# Mutating an antibody Fv against serine acetyltransferase

The target is a Bacillota serine acetyltransferase, possibly just one domain of it. The site combines short strands with loops, notably the stretch carrying a lysine, a serine, an exposed leucine and a pair of glutamates. All structures and binding effects here were computed rather than measured, and could be mistaken.

Target: MNSIDSGLSIAHYGLLTIGNCKIGKNCRIQEGVNIGSTSGDIKAATIGDNVFVGTGAKIIGNIKIADNVVIGAGSVVTKSILEEGVTYAGVPARKISNNDSKKFIDSRLID

Starting Fv, the first lead: VH: EVQLVESGGGLMRPGGSLKLSCAASGFTFSSYDMSWVRQTPEKRLEWVAYIFYDGDEKYYADTEKGRFTISRDNAKNTLYLQLSSLKIEDTAMYYCVRDEEEWPDFAYWGQGTSVTVSS VL: DIKMTQSPSSMYASLGERVTFTCKASQDISDFVSWFQQRPGKSPKTLIYRASNLLDGVPSRFSGSGSGQDYSLTISSLEYEDMGVYFCLQTYSAPFTFGGGTKLELK

Predicted starting complex, target first:
């Protein structure tokens, strides 16, 4: 069963696969996100604290997502992200910057 | 049986370069993430580098300095570590490690190859 | 960096005794802990990964437990071949870091 700590904001829930998924504190998960396992494995991702998951992203497999990571909209993540505070995007997702999730988690940040 | 055999270690002077190899057998090498870990003369264990099963992404303990490069040749079932700009503190036993999960867990270790850096 | 602290640095035990090693992380590491045995003159050997998963071929007298910041490795009944140094490792985030080890010696 999923374990979700405080501070989580979920925009859309209908695509989330329910399995052995852990989501840390202060995560922000946008609409259309799928966090699921692969065939033959019941465990899904372990997601750290302060992770932002953009609209429509897919996080697939028994993988680990480090703290303070940004996953760009529409991305497909199939490998662990082991470095904290970076941005991944694309299909398949790859590191695109060293920008952390602070701006996305702190929605009061106005430029 | 999982077998990991490191080679390529030796005695080097500071500033030198060395390429370590790890020959893998007894499993489907291209299905597993791999790491290099070293043990200092003081017996401390230190993670060095990690590479995904397909070689696509790599992680390093000392990313700012860029002195070490992990690589793999899945056709030859071989993991590599290129050591450059060697320093005395790089003296250690270097171990090839297979990870069981899709993150570092250091499940299977080789026997090690010794690197000594001295002037 | 996440610091892994192992205490004591050495301990003595008798054959057949229950032995427990402890490891404390400087933050919550969500069970991303592995345990290793290094016998004298040998390379390290992995016993436990992800806090409690026994690696294939490791005797069932070994078990791992803990959560959050506090983790333990237990030998239910000590055997002569269990002498050596025991290390923990966190792989929660890079850089991945080892504890300093606990040496187990026979009384």

Numbering runs sequentially along each chain.

## VH Y59F + VL S93G

VH Tyr59 packed on target Leu82 and Glu83 and hydrogen-bonded to Tyr88 and the Leu82 backbone; VL Ser93 hydrogen-bonded to target Glu84. According to the prediction, this design bound far worse than the start. No reliable pose emerged. Both mutations removed hydroxyls, probably costing those bonds.

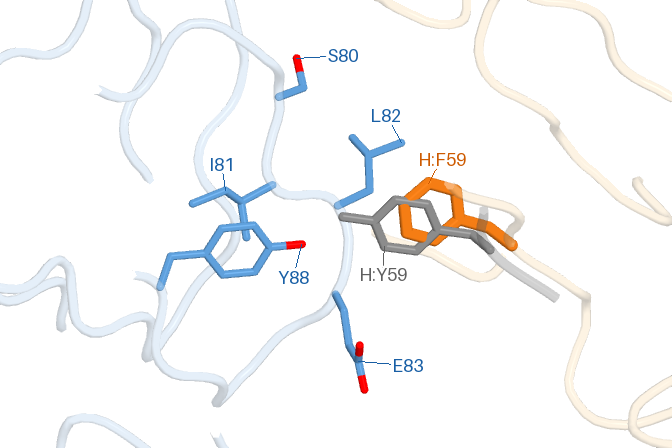
VH Y59F near target Leu82 and Tyr88, with the old side chain gray, the new orange and target residues blue. Only one of the repeated predictions is pictured each time, with dashes for its possible hydrogen bonds; a bond that most other predictions lack is treated as absent in the text.

## VH F52W + VL Y92R

VH Phe52 rested on target Lys79. VL Tyr92 packed on target Lys64 and Asp67, hydrogen-bonding to Asp67 and, through its backbone, Lys64. Computed binding was much weaker, with no trustworthy pose. Arginine could pair with Asp67 but might repel Lys64, and tryptophan may have been too bulky.

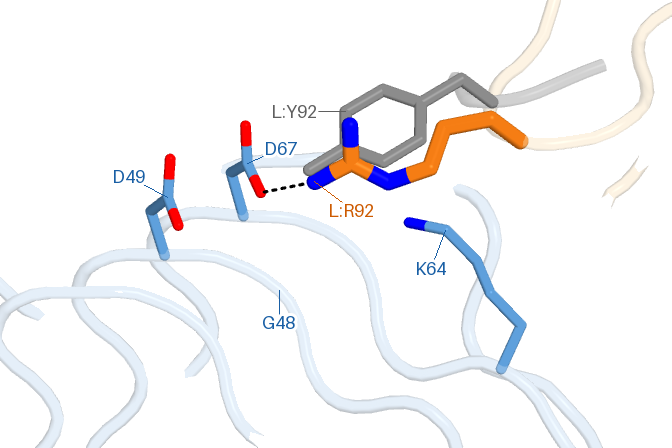
VL Y92R near target Lys64 and Asp67.

## VH Y59V + VL A94M

VH Tyr59 lay against target Leu82, to which VL Ala94 made a backbone-to-backbone hydrogen bond. The predicted verdict: probably a far worse binder. Its placement was uncertain. Valine lacks tyrosine's reach and hydroxyl, while methionine may have crowded the backbone pairing.

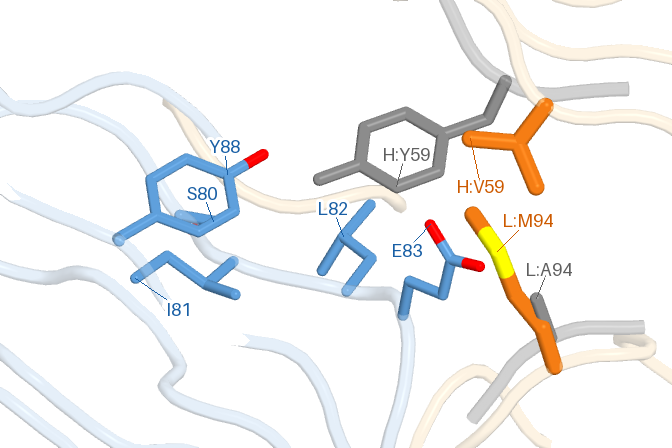
VH Y59V + VL A94M around target Leu82 and Tyr88.

## VH Y50T + VL Y92F

VH Tyr50 packed on target Leu82, and VL Tyr92 hydrogen-bonded to target Asp67. The model put binding far below the current lead's and found no convincing pose. Threonine probably covered less of the leucine, and phenylalanine had no hydroxyl to offer the aspartate.

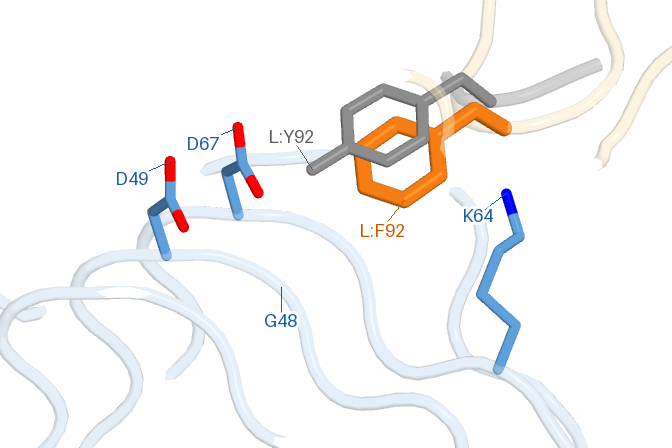
VL Y92F near target Lys64 and Asp67.

## VH F52L + VH E102Y

VH Phe52 contacted target Lys79; VH Glu102 packed on target Ile63 and used its backbone to hydrogen-bond to Ser80. The calculation gave much weaker binding and no dependable pose. Losing a flat ring at 52 or adding a bulky one at 102 could explain it.

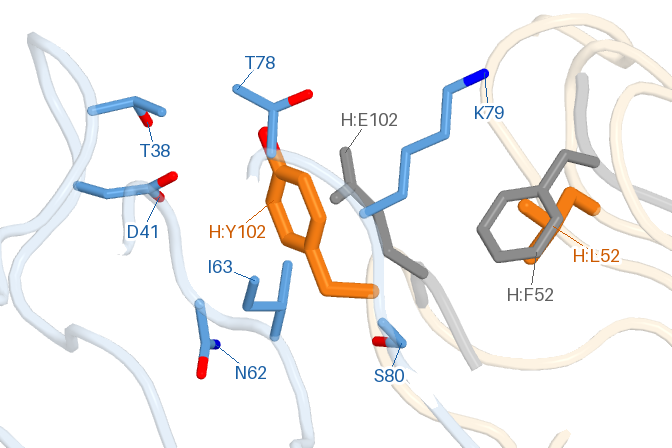
VH F52L + VH E102Y near target Ile63, Lys79 and Ser80.

## VH S31D + VH E102D + VH W103Q

VH Ser31 had no steady contact, Glu102 touched target Ile63 and Ser80, and Trp103 packed on target Asn62 and Ile63. This was predicted to be a better binder and became the current lead.

VH Gln103 kept that packing, reached target Lys64, and hydrogen-bonded to Thr46, Asn62 and the Ile63 backbone. VH Asp102 packed on target Asn62 but sat near the like-charged Asp41, while VH Asp31 made no steady contact. An amide plausibly suited this polar patch better than an indole, though no mutation was tested alone.

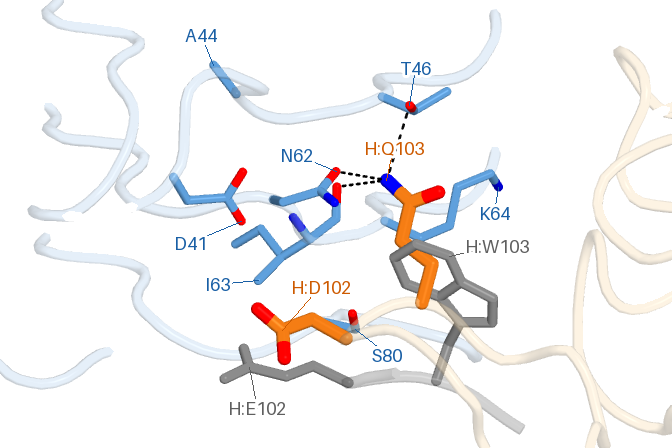
VH E102D + VH W103Q near target Asp41, Thr46, Asn62 and Ile63.

## VH D56N + VL Y92I + VL F96Y

VH Asp56 formed salt bridges with target Lys79 and Arg94, VL Tyr92 lay on target Lys64 and Asp67, and VL Phe96 packed on target Leu82. The design was predicted to bind far worse than the current lead, with no settled pose. Lost charge, a lost tyrosine or a hydroxyl beside the leucine could each have contributed.

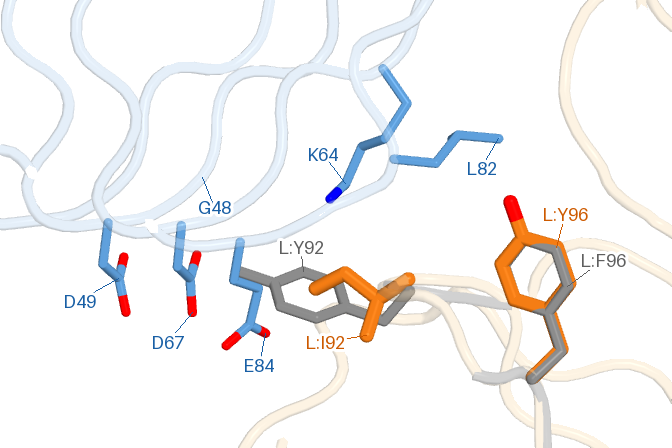
VL Y92I + VL F96Y overlaid on the earlier pose, near target Lys64, Asp67 and Leu82.

## VH D54W + VL Q27N + VL Y92W

VH Asp54 paired with target Lys79, VL Gln27 grazed target Asp67 and Glu84, and VL Tyr92 hydrogen-bonded to Asp67. Modelled binding fell sharply, leaving no credible pose. Tryptophan cannot make a salt bridge at 54 and probably could not reproduce tyrosine's bonding geometry at 92.

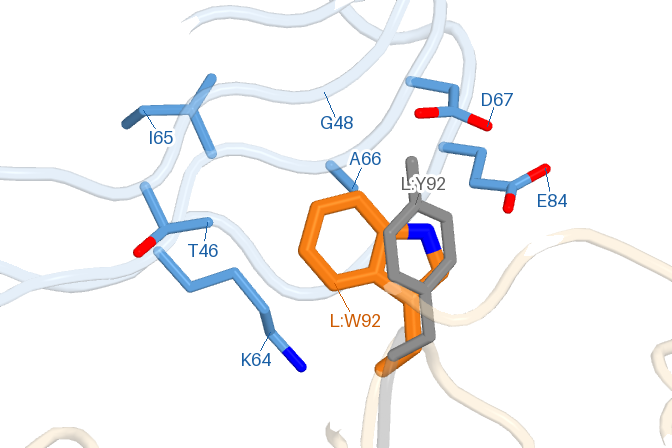
VL Y92W near target Lys64, Asp67 and Glu84.

## VH E57F + VH P104M

VH Glu57 hydrogen-bonded to target Tyr88, and VH Pro104 packed on target Leu82. The forecast was a far worse binder, without a clear pose. Replacing proline may have loosened CDR-H3, or the new ring may have fitted poorly.

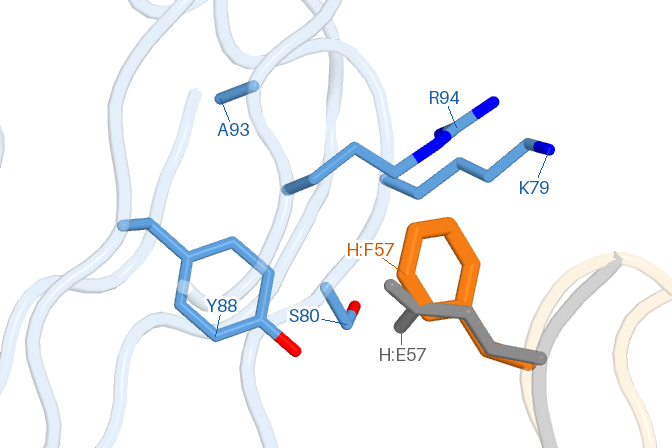
VH E57F overlaid on the earlier pose, near target Tyr88 and Arg94.

## VH E57I + VL F32D

VH Glu57 bonded to target Tyr88, while VL Phe32 packed on target Thr46 and Lys64. Predicted binding was about the same, so the current lead stayed. VH Ile57 only brushed target Lys79, and VL Asp32 formed a salt bridge with target Lys64. Either the Glu57 bond mattered little or the new ion pair offset the losses.

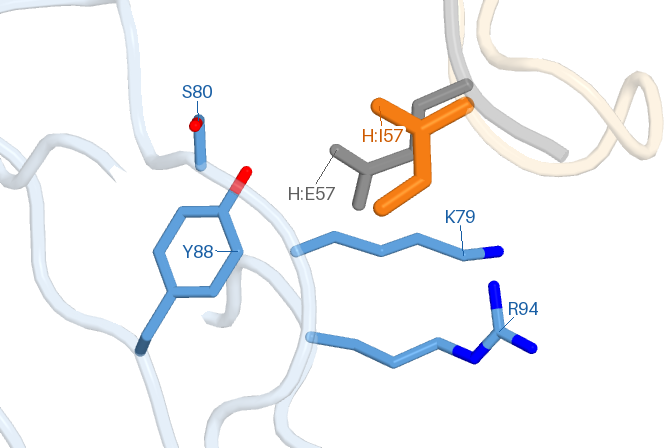
VH E57I near target Lys79 and Tyr88.

## VH F52Y + VH D102H

VH Phe52 packed on target Lys79 and Ser80; VH Asp102 touched target Asn62, close to Asp41. Binding was computed to be weaker.

VH Tyr52 kept the Lys79 packing and hydrogen-bonded to the target Ser80 backbone, and VH His102's backbone also bonded to Ser80. However, VH Gln103 lost its hold on target Thr46 and Ile63, gaining a bond to the Asn62 backbone. That rearrangement may have outweighed the gains.

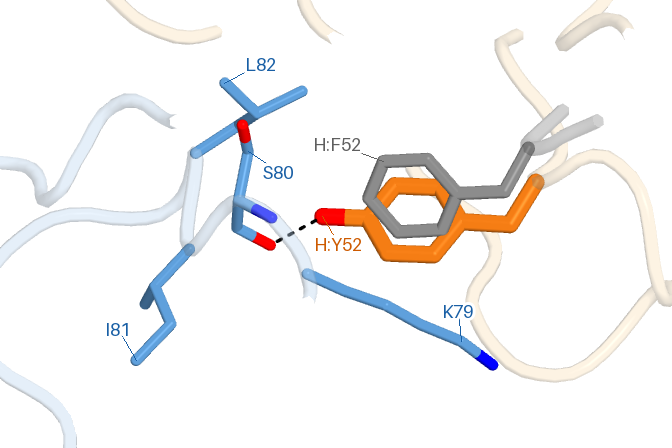
VH F52Y near target Lys79 and Ser80.

## VH E101Q + VH A107D

VH Glu101 skimmed target Lys43 and Asn62, and VH Ala107 had no steady contact. The prediction was a better binder, and both mutations joined the current lead.

Neither new residue contacted the target steadily. Instead, VH Asp102 left target Asp41, packed on Ile63 and Lys79, and gained a backbone hydrogen bond to Ser80, while VH Gln103 gave up bonds to target Thr46 and Asn62. Moving a charge along CDR-H3 may have repositioned the loop and eased repulsion.

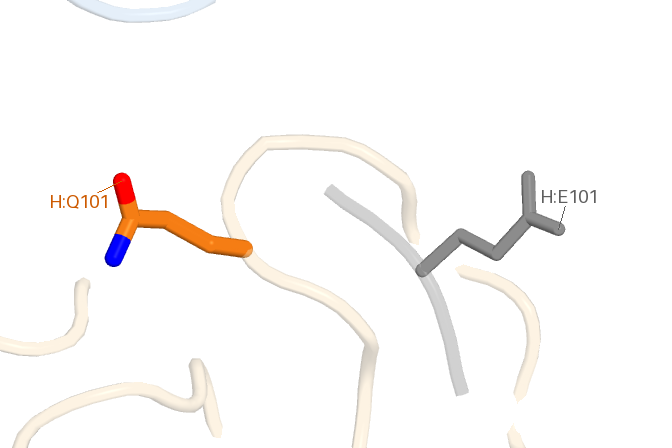
VH E101Q, with the old binder overlaid on the new pose and no target residue near enough to draw.

## VH D54S + VL F32M

VH Asp54 formed a salt bridge with target Lys79, and VL Phe32 covered target Thr46 and Lys64. The model expected far worse binding and gave no firm pose. Serine removed the charge facing Lys79, while methionine offered Lys64 neither a ring nor a carboxylate.

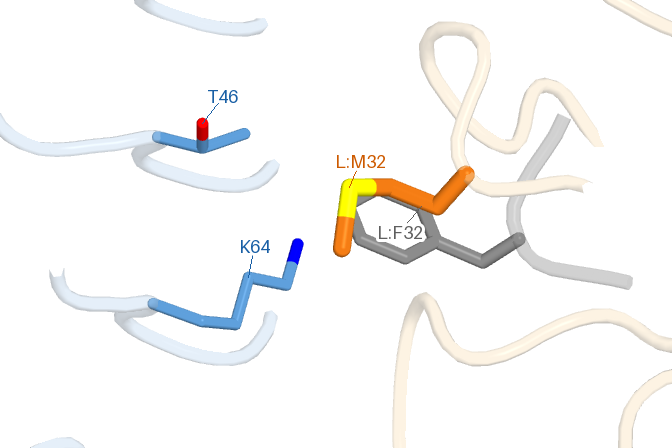
VL F32M near target Thr46 and Lys64.

## VH Y53A + VL Q27Y

VH Tyr53 packed on target Lys79; VL Gln27 made glancing contact with target Asp67 and Glu84. Computed binding was essentially unaltered, and the current lead was kept.

VH Ala53 had no steady contact, but VL Tyr27 hydrogen-bonded to target Asp67. VH Glu57 regained its bond to target Tyr88, and VL Ala94 stopped packing on target Leu82. Gains and losses may have cancelled.

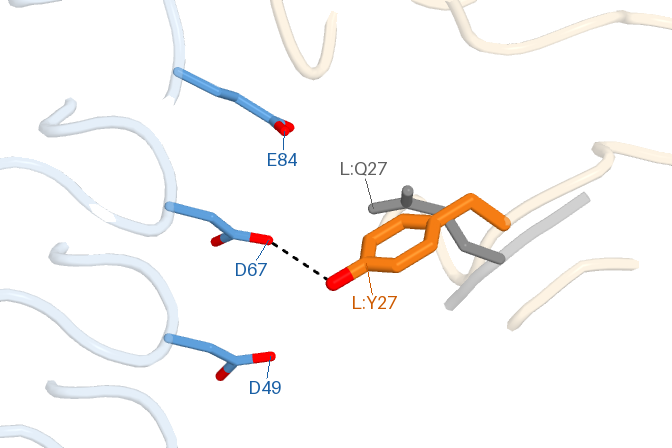
VL Q27Y near target Asp67 and Glu84.

## VH D54R + VL F32L + VL Y92N

VH Asp54 paired with target Lys79, while VL Phe32 and Tyr92 both packed on target Lys64. This was predicted to be a far worse binder, and its pose was unresolved. Arginine probably repelled Lys79, and both VL rings beside Lys64 were gone.

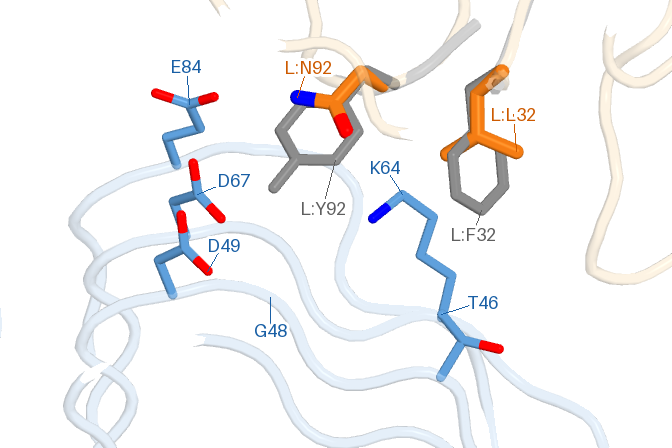
VL F32L + VL Y92N overlaid on the earlier pose, near target Thr46, Lys64 and Asp67.

## What this target wants from a binder

The best design carried VH S31D + E101Q + E102D + W103Q + A107D. It was predicted to bind far better than the start, with moderate confidence in the interface.

Final Fv: VH: EVQLVESGGGLMRPGGSLKLSCAASGFTFSDYDMSWVRQTPEKRLEWVAYIFYDGDEKYYADTEKGRFTISRDNAKNTLYLQLSSLKIEDTAMYYCVRDEQDQPDFDYWGQGTSVTVSS VL: DIKMTQSPSSMYASLGERVTFTCKASQDISDFVSWFQQRPGKSPKTLIYRASNLLDGVPSRFSGSGSGQDYSLTISSLEYEDMGVYFCLQTYSAPFTFGGGTKLELK

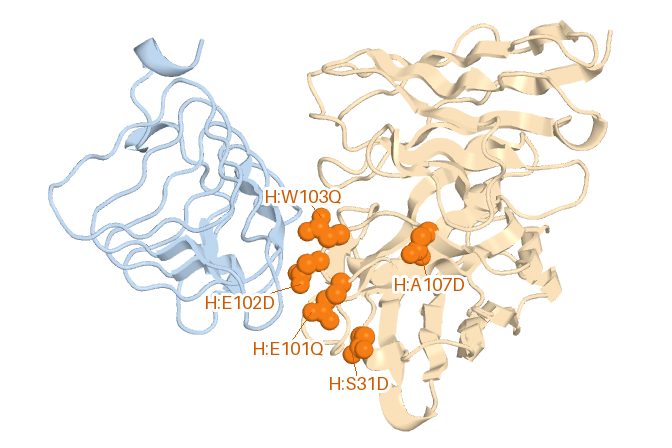
The final complex, with the target pale blue, the binder pale orange and mutated side chains as orange spheres.

The predictions favor surrounding target Leu82 with VH Tyr50, Tyr59 and Pro104 and VL Phe96, and pairing its backbone with VL Ala94. Target Lys79 wants carboxylates at VH 54 and 56, the latter also reaching target Arg94, with VH Phe52 alongside. Hydroxyls suit VH 59, VL 92 and VL 93, facing target Tyr88, Asp67 and Glu84 respectively.

In CDR-H3, the models favor compact polar residues: VH Asp102 hydrogen-bonded to target Ser80, and VH Gln103 to the target Asn62 backbone. VH 53 and 57 and VL 27 look more flexible, and VL 32 accepted a ring or an aspartate beside target Lys64.

The predictions argue against replacing VH Phe52, Asp54 or Tyr59 or VL Tyr92, and against rings at VH 102. Every design changed several residues together, so these position-level preferences remain inferences.